The target is the sulfur reduction protein DsrE from Actinomycetota.

Target sequence: MSEPIKFCAVVSQPPIGTRDSLEILRFSLGLTLLGSHVVEIHAILEGDGVFHALNELPEKVHGRDTSRLSVVDGIDFDMLVYVVQEDLVARGLSEEDLVEGVKVIPASQVAEIVSQAKTTHYL

Starting minibinder sequence: MLEIIDKLADLFEAKLGKFSKEQKDWADDAIDYARRFVKRFPGSSAADDLIDFISDLVDKVENEGFEKFFADN

A model of the two together, with the target as the first chain:
């Protein structure tokens, strides 16, 4: 049995104003259905992407799902969700503003996570 | 071109009876994303990388864990 394939999504855009970040997180969420023995999923929220992890982000806006469900459900299904500490601080946020289960990391750790992934997807 | 994405969709369909209503939506959305991304950025290195990744996923399930894949979920 070989090791799971490591996949990384880097999410830099906010949950509002574009659908691209929502769609990357939905893709990553769907991959969890293959099982953690097949794929190991890393989602890095950096820049304005940190807003996807806010515990106050509503689940729906105008009848449409937001990325909050993808983050929360992803963590429940073994997605590794990282939030860049420096980007939180720059936006006046702290770890207590975030959904449970995210990993707050220094910006210096992003490159290490990306380098270990077989595939990194940016959008 | 989109053949490997279709194979991934087939793997999800083989498991649909075990998915919750929400999980069926997750699977559909993931397949739709992959198809749209490849069509939106044809021939790009990003589309090639996504296709290669999906191919690796399909190969892994088919070669190592077809029985295990379905038994564990």
């Amino acid at each position: 049995m070989s090791e799971p394939i490591k996949f990384c999504a880097v999410v830099s855009q906010p949950p509002i104003g574009t659908r691209d970040s929502l769609e990357i997180l939905r893709f990553s969420l769907g991959l969890t259905l293959l099982g953690s023995h097949v794929v190991e999923i890393h989602a890095i929220l950096e820049g304005d992407g940190v807003f996807h992890a806010l515990n106050e982000l509503p689940e729906k806006v105008h009848g449409r799902d937001t990325s909050r469900l993808s983050v929360v459900d992803g963590i429940d299904f073994d997605m590794l969700v990282y939030v860049v500490q420096e980007d939180l601080v720059a936006r006046g946020l702290s770890e207590e503003d975030l959904v449970e289960g995210v990993k707050v990391i220094p910006a210096s750790q992003v490159a290490e996570i990306v380098s270990q992934a077989k595939t990194t997807h940016y959008l | 071109m989109l053949e490997i994405i279709d194979k991934l969709a087939d793997l999800f369909e083989a498991k649909l009876g075990k998915f919750s209503k929400e999980q069926k939506d997750w699977a559909d959305d993931a397949i739709d994303y992959a198809r749209r991304f490849v069509k939106r950025f044809p021939g790009s290195s990003a589309a090639d990388d996504l296709i290669d990744f999906i191919s690796d996923l399909v190969d892994k399930v088919e070669n190592e864990g077809f029985e295990k894949f379905f038994a564990d979920n």

Every structure and every verdict on binding here is computed, not measured.

The first design changes binder helix 2 with p.Tyr33Glu and p.Phe37Leu, and is a worse predicted binder than the starting template. Tyr33 lies against target Glu23, Ile24 and Phe27 and hydrogen bonds to His121. Glu33 loses that bond and pairs with target Arg26, but sits near the like-charged Glu23, and two existing salt bridges disappear. Leu37 trades target His121 for Ile24 and Phe27. Repulsion and the missing rings may both contribute.

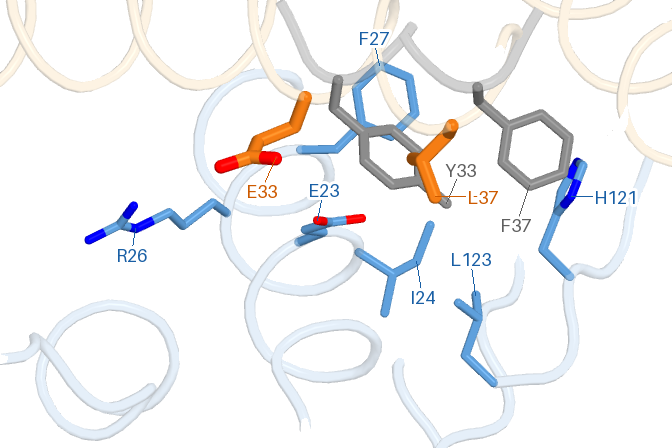
The changes p.Tyr33Glu and p.Phe37Leu, with old side chains gray, new ones orange and target residues, including Glu23, Arg26, Phe27 and His121, blue. Each close-up shows one of several predicted models, with close polar atoms joined by dashes; the description keeps to bonds found in a majority of the models.

With p.Asn73Met at the binder's C-terminus, predicted binding is about the same, and the template stays. Methionine gives up a hydrogen bond to the backbone of target Leu33, but binder Lys15 forms one instead, which may compensate.

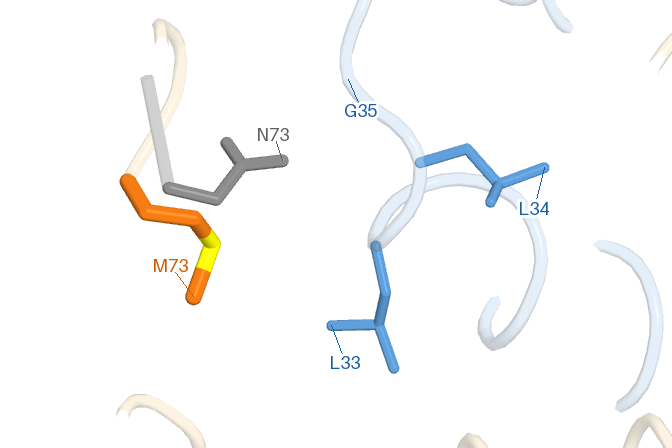
The change p.Asn73Met beside target Leu33, Leu34 and Gly35.

Combining p.Lys15Arg and p.Lys60Ile gives a worse predicted binder. In helix 3, Ile60 keeps the lysine's contacts with target Ile5 and Val38 but cannot replace its hydrogen bonds to Ser2 and Glu3. That loss is the likelier cause, since position 15 in helix 1 has little contact to lose.

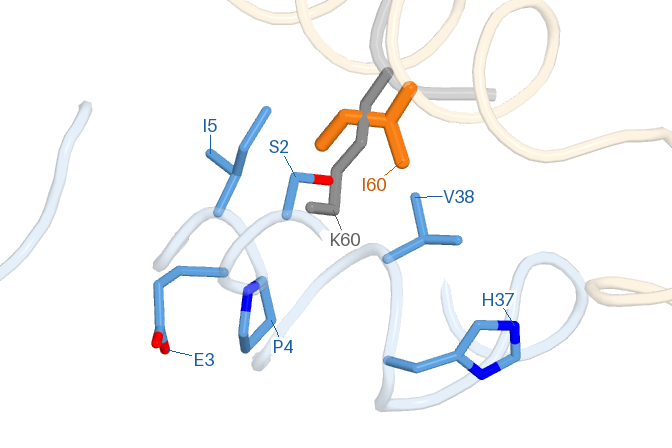
The change p.Lys60Ile near target Ser2, Glu3, Ile5 and Val38.

The design carrying p.Phe12Arg, p.Asp25Glu and p.Phe53Leu is also a worse predicted binder. Arg12 in helix 1 abandons target Leu33 and Leu34, and binder Leu8 and Phe69 lose Leu34 too, suggesting that a charge suits this nonpolar patch poorly. Leu53 in helix 3 reaches less of the target than phenylalanine does, while position 25 only grazes target Arg26 either way.

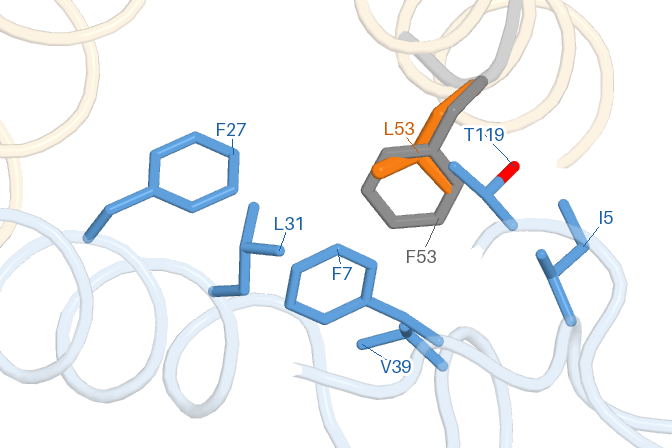
The change p.Phe53Leu among target Phe7, Phe27, Leu31 and Thr119.

Together, p.Phe19Trp and p.Phe53His make a far worse predicted binder, for which no reliable complex is modelled. In the template, loop residue Phe19 rests on target Leu33, and Phe53 fills a largely nonpolar site formed by target Ile5, Phe7, Phe27, Leu31, Val39 and Thr119. Burying a polar histidine there could be costly, though the bulkier tryptophan may share the blame.

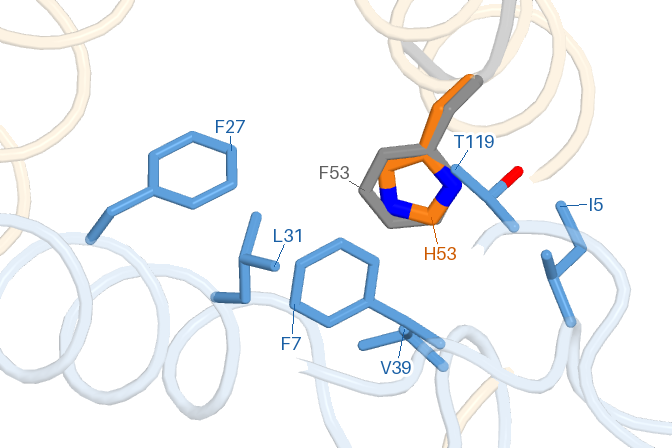
The change p.Phe53His, overlaid on the template's pose, with target Phe7, Phe27 and Leu31.

Pairing p.Lys21Pro with p.Phe53Leu yields a better predicted binder, which becomes the template. Leu53 retains target Phe7, Phe27 and Thr119, and binder Leu57 takes over contact with target Leu31. Pro21 makes no lasting contact but may stiffen the start of helix 2. Neither change is isolated, although leucine's presence here points toward Arg12 as the problem in the earlier Leu53 design.

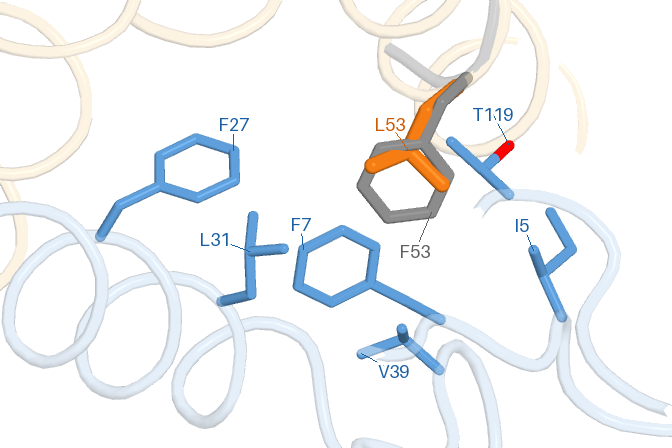
The change p.Phe53Leu with target Ile5, Phe7, Phe27, Leu31, Val39 and Thr119.

On this template, p.Phe19Leu and p.Ala27Phe produce a worse predicted binder. Leu19 lets go of target Leu33, and the new ring in helix 2 merely skims target Gly30 and Leu33, apparently too little to compensate. Binder Leu57 also loses target Leu31.

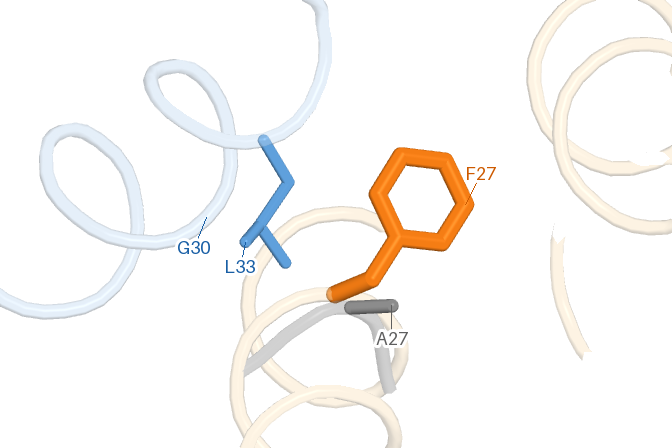
The change p.Ala27Phe opposite target Gly30 and Leu33.

Introducing p.Phe37Ile and p.Leu57Gln gives a far worse predicted binder, whose placement on the target is uncertain. The template's Leu57, in helix 3, nestles among target Ile5, Leu31, Leu34 and Val39, where a polar amide would probably lack partners. Removing the Phe37 ring from beside target His121 may add to the damage.

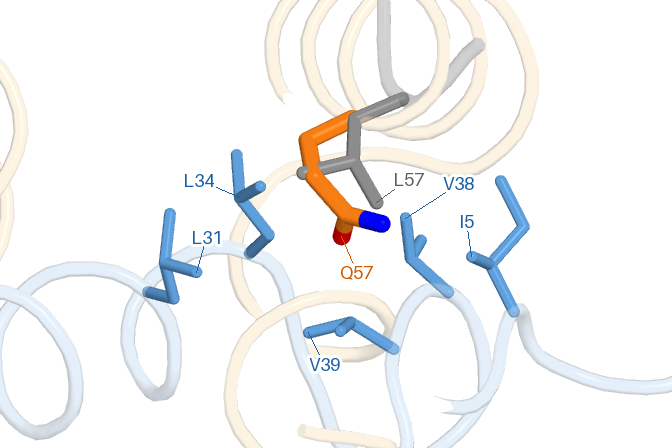
The change p.Leu57Gln, overlaid on the template's pose, with target Ile5, Leu31, Leu34 and Val39.

After p.Phe12Leu and p.Leu57Ile, the design is a comparable predicted binder, and neither change is kept. Leu12 still covers target Leu33 and Leu34, while Ile57 holds target Ile5, Leu34 and Val39 but misses Leu31. Both positions seem to tolerate another sizeable hydrophobic residue, though new hydrogen bonds from binder Lys15 and Lys68 could mask a cost.

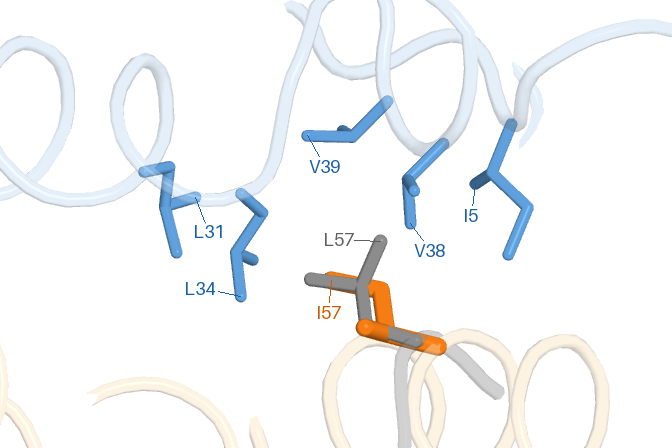
The change p.Leu57Ile among target Ile5, Leu31, Leu34 and Val39.

The single change p.Phe70Leu, in helix 4, makes a better predicted binder and joins the template. Neither side chain consistently touches the target, so direct contacts do not explain the gain. Nearby binder Lys68 now meets target His37, perhaps because the helix settles differently.

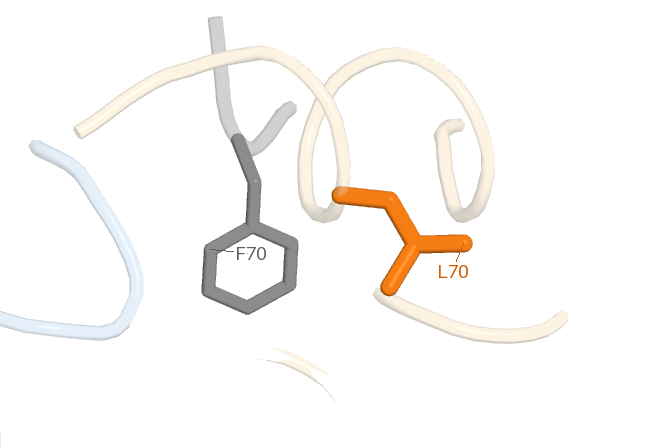
The change p.Phe70Leu, with the old binder overlaid on the new pose and no target residue near enough to draw.

With p.Leu8Tyr and p.Arg40Lys, the design is a worse predicted binder. In helix 1, Tyr8 meets target Leu31 instead of Leu34, and binder Leu57 loses its own contact with that Leu31. Lys40 in helix 2 keeps the positive charge but not the salt bridge to target Asp20, possibly for lack of arginine's reach.

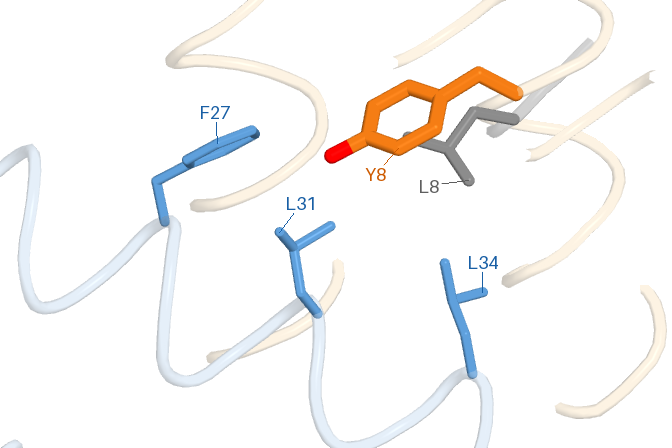
The change p.Leu8Tyr near target Phe27, Leu31 and Leu34.

The combination of p.Asp25Tyr, p.Leu57Val and p.Phe69Leu is a far worse predicted binder. The shorter Val57 loses target Leu31 and Leu34, and Leu69 in helix 4 shifts from target Leu34 to Val38. Uncovering these target leucines plausibly outweighs a new hydrogen bond from Tyr25 to target Arg26.

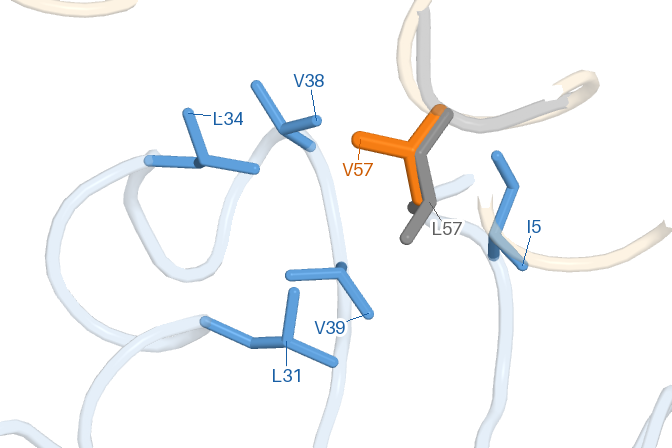
The change p.Leu57Val beside target Ile5, Leu31, Leu34 and Val39.

Applying p.Arg40Gln, p.Leu50Ile and p.Glu64Gln results in a worse predicted binder. Neutral Gln40 cannot form the salt bridge to target Asp20, and in helix 3 both Gln64 and Lys60 lose a hydrogen bond to target Ser2. Ile50 keeps target Phe27 and adds His121, so the polar losses look the more probable cause.

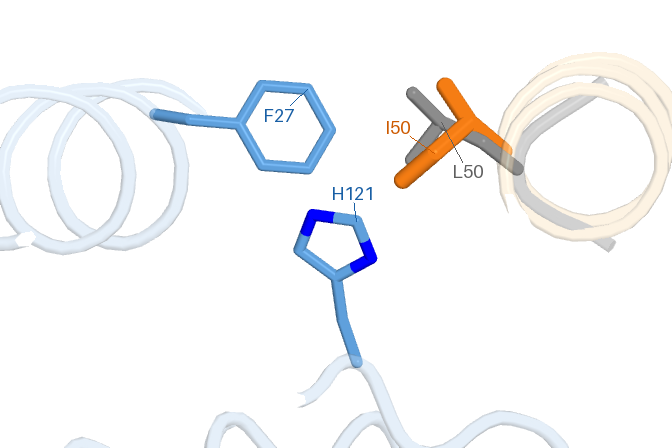
The change p.Leu50Ile next to target Phe27 and His121.

The changes p.Gln23Leu, p.Asp29Glu and p.Asp56Glu leave predicted binding essentially level and are not carried forward. Leu23 in helix 2 keeps target Leu33 and adds Phe77, but the longer glutamates lose the aspartates' salt bridges to target Arg26 and Lys118. The nonpolar gain and ionic losses may cancel.

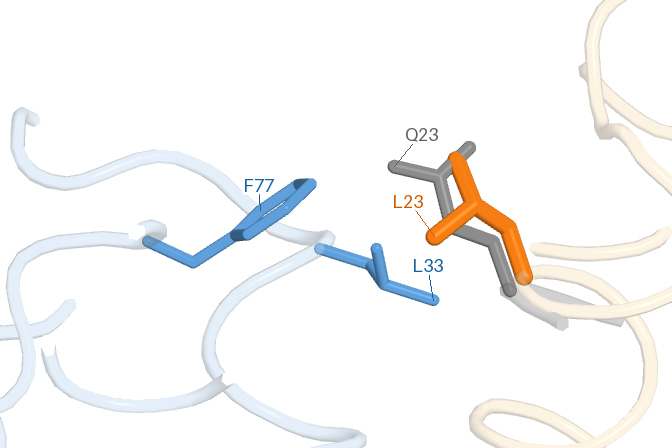
The change p.Gln23Leu against target Leu33 and Phe77.

A design with p.Leu2Met, p.Ala46Lys and p.Glu67Ala is a better predicted binder and becomes the template. Lys46 in helix 3 lies along target Tyr122, which alanine does not reach. Binder Phe37 and Phe41 also gain target Leu123, and binder Leu50 gains target His121. Positions 2 and 67 stay off the interface, so wider coverage of the target's C-terminus is a plausible explanation, although no change is tested alone.

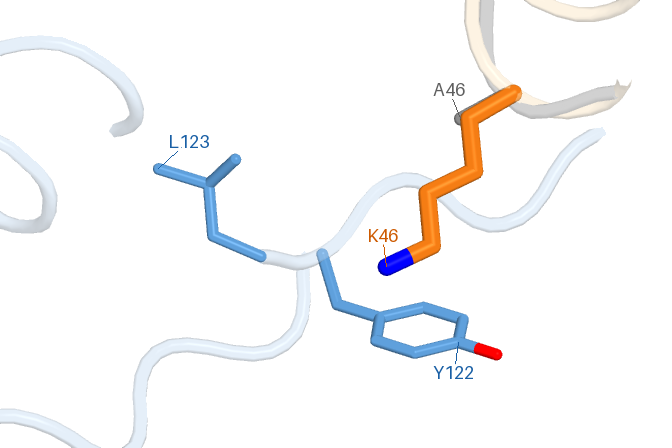
The change p.Ala46Lys beside target Tyr122 and Leu123.

Adding p.Phe19Gln and p.Val61Trp makes a worse predicted binder. Polar Gln19 leaves target Leu33, and Trp61 in helix 3 loses valine's contact with target Val38, perhaps because it is too large for the space. Binder Phe69 also parts from target Leu34.

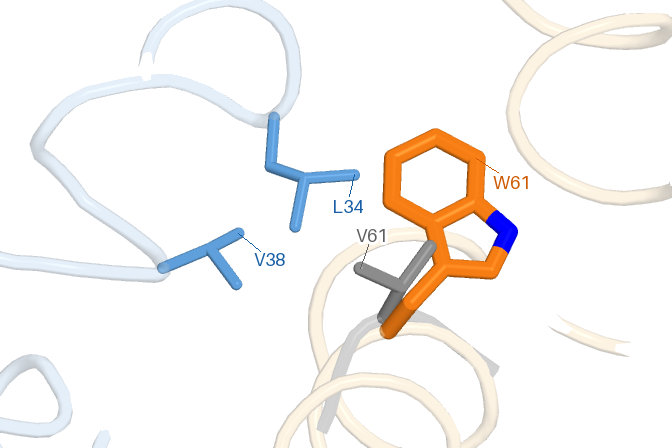
The change p.Val61Trp near target Leu34 and Val38.

With p.Phe19His, p.Val61Glu and p.Lys68Glu, the result is again a worse predicted binder. His19 and Glu61 still touch target Leu33 and Val38 respectively, but polar groups probably suit those nonpolar partners less well. Glu68 loses target His37, and binder Phe69 again loses target Leu34.

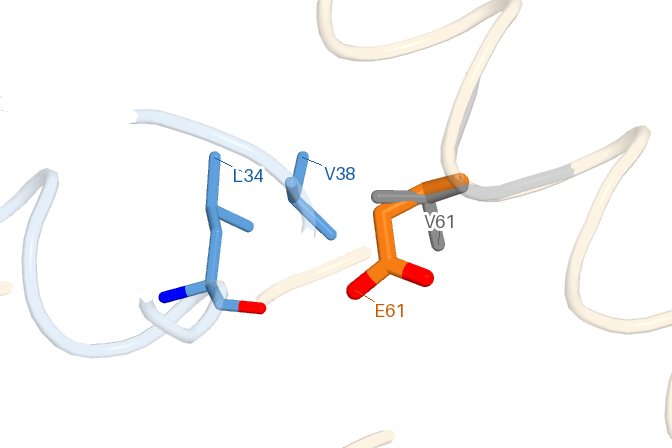
The change p.Val61Glu with target Leu34 and Val38.

The pair p.Glu64Val and p.Phe69His gives a worse predicted binder. Valine cannot make glutamate's hydrogen bonds to target Ser2, and the more polar His69 drops away from target Leu34. Binder Lys60 and Lys68 lose contacts too, suggesting that this whole edge loosens.

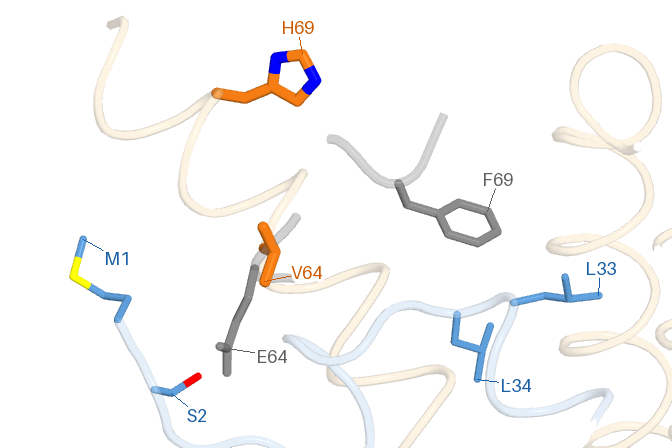
The changes p.Glu64Val and p.Phe69His near target Met1, Ser2, Leu33 and Leu34.

The best design overall carries p.Leu2Met, p.Lys21Pro, p.Ala46Lys, p.Phe53Leu, p.Glu67Ala and p.Phe70Leu. It is a far better predicted binder than the starting sequence, with a confidently modelled interface.

Final sequence: MMEIIDKLADLFEAKLGKFSPEQKDWADDAIDYARRFVKRFPGSSKADDLIDLISDLVDKVENEGFAKFLADN

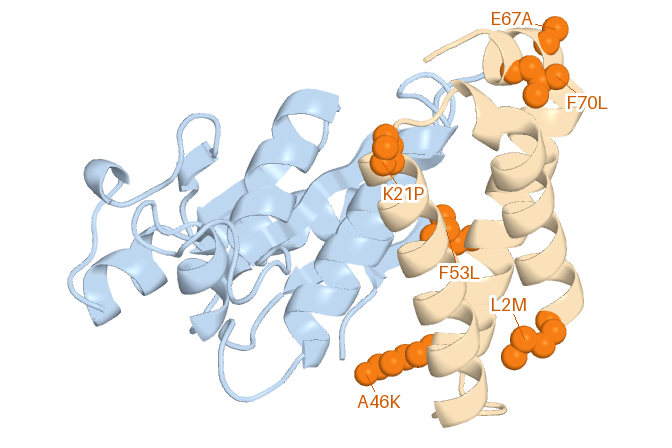
The final complex, with the target pale blue, the binder pale orange and side chains that differ from the start as orange spheres.

The predictions favor a hydrophobic center, with binder Leu53 against target Phe7 and Thr119, and leucine or isoleucine at 57 against target Ile5, Leu34 and Val39. Target Leu33 and Leu34 are best kept covered by binder Leu8, Phe19, Phe69 and phenylalanine or leucine at 12, along with Trp26, which is never varied. Compact Val61 suits target Val38, and binder Tyr33, Phe37, Phe41, Lys46 and Leu50 extend the interface from target Phe27 to its C-terminal residues.

At the rim, the predictions favor binder Arg40 opposite target Asp20, and hydrogen bonds from binder Lys60 and Glu64 to the target's N-terminus. They disfavor polar residues at binder positions 12, 19, 53, 57 and 69, acids at 33 and 61, large rings at 8 and 61, and valine at 57. Most of these preferences are inferred from combined changes, so each is less certain than the overall pattern.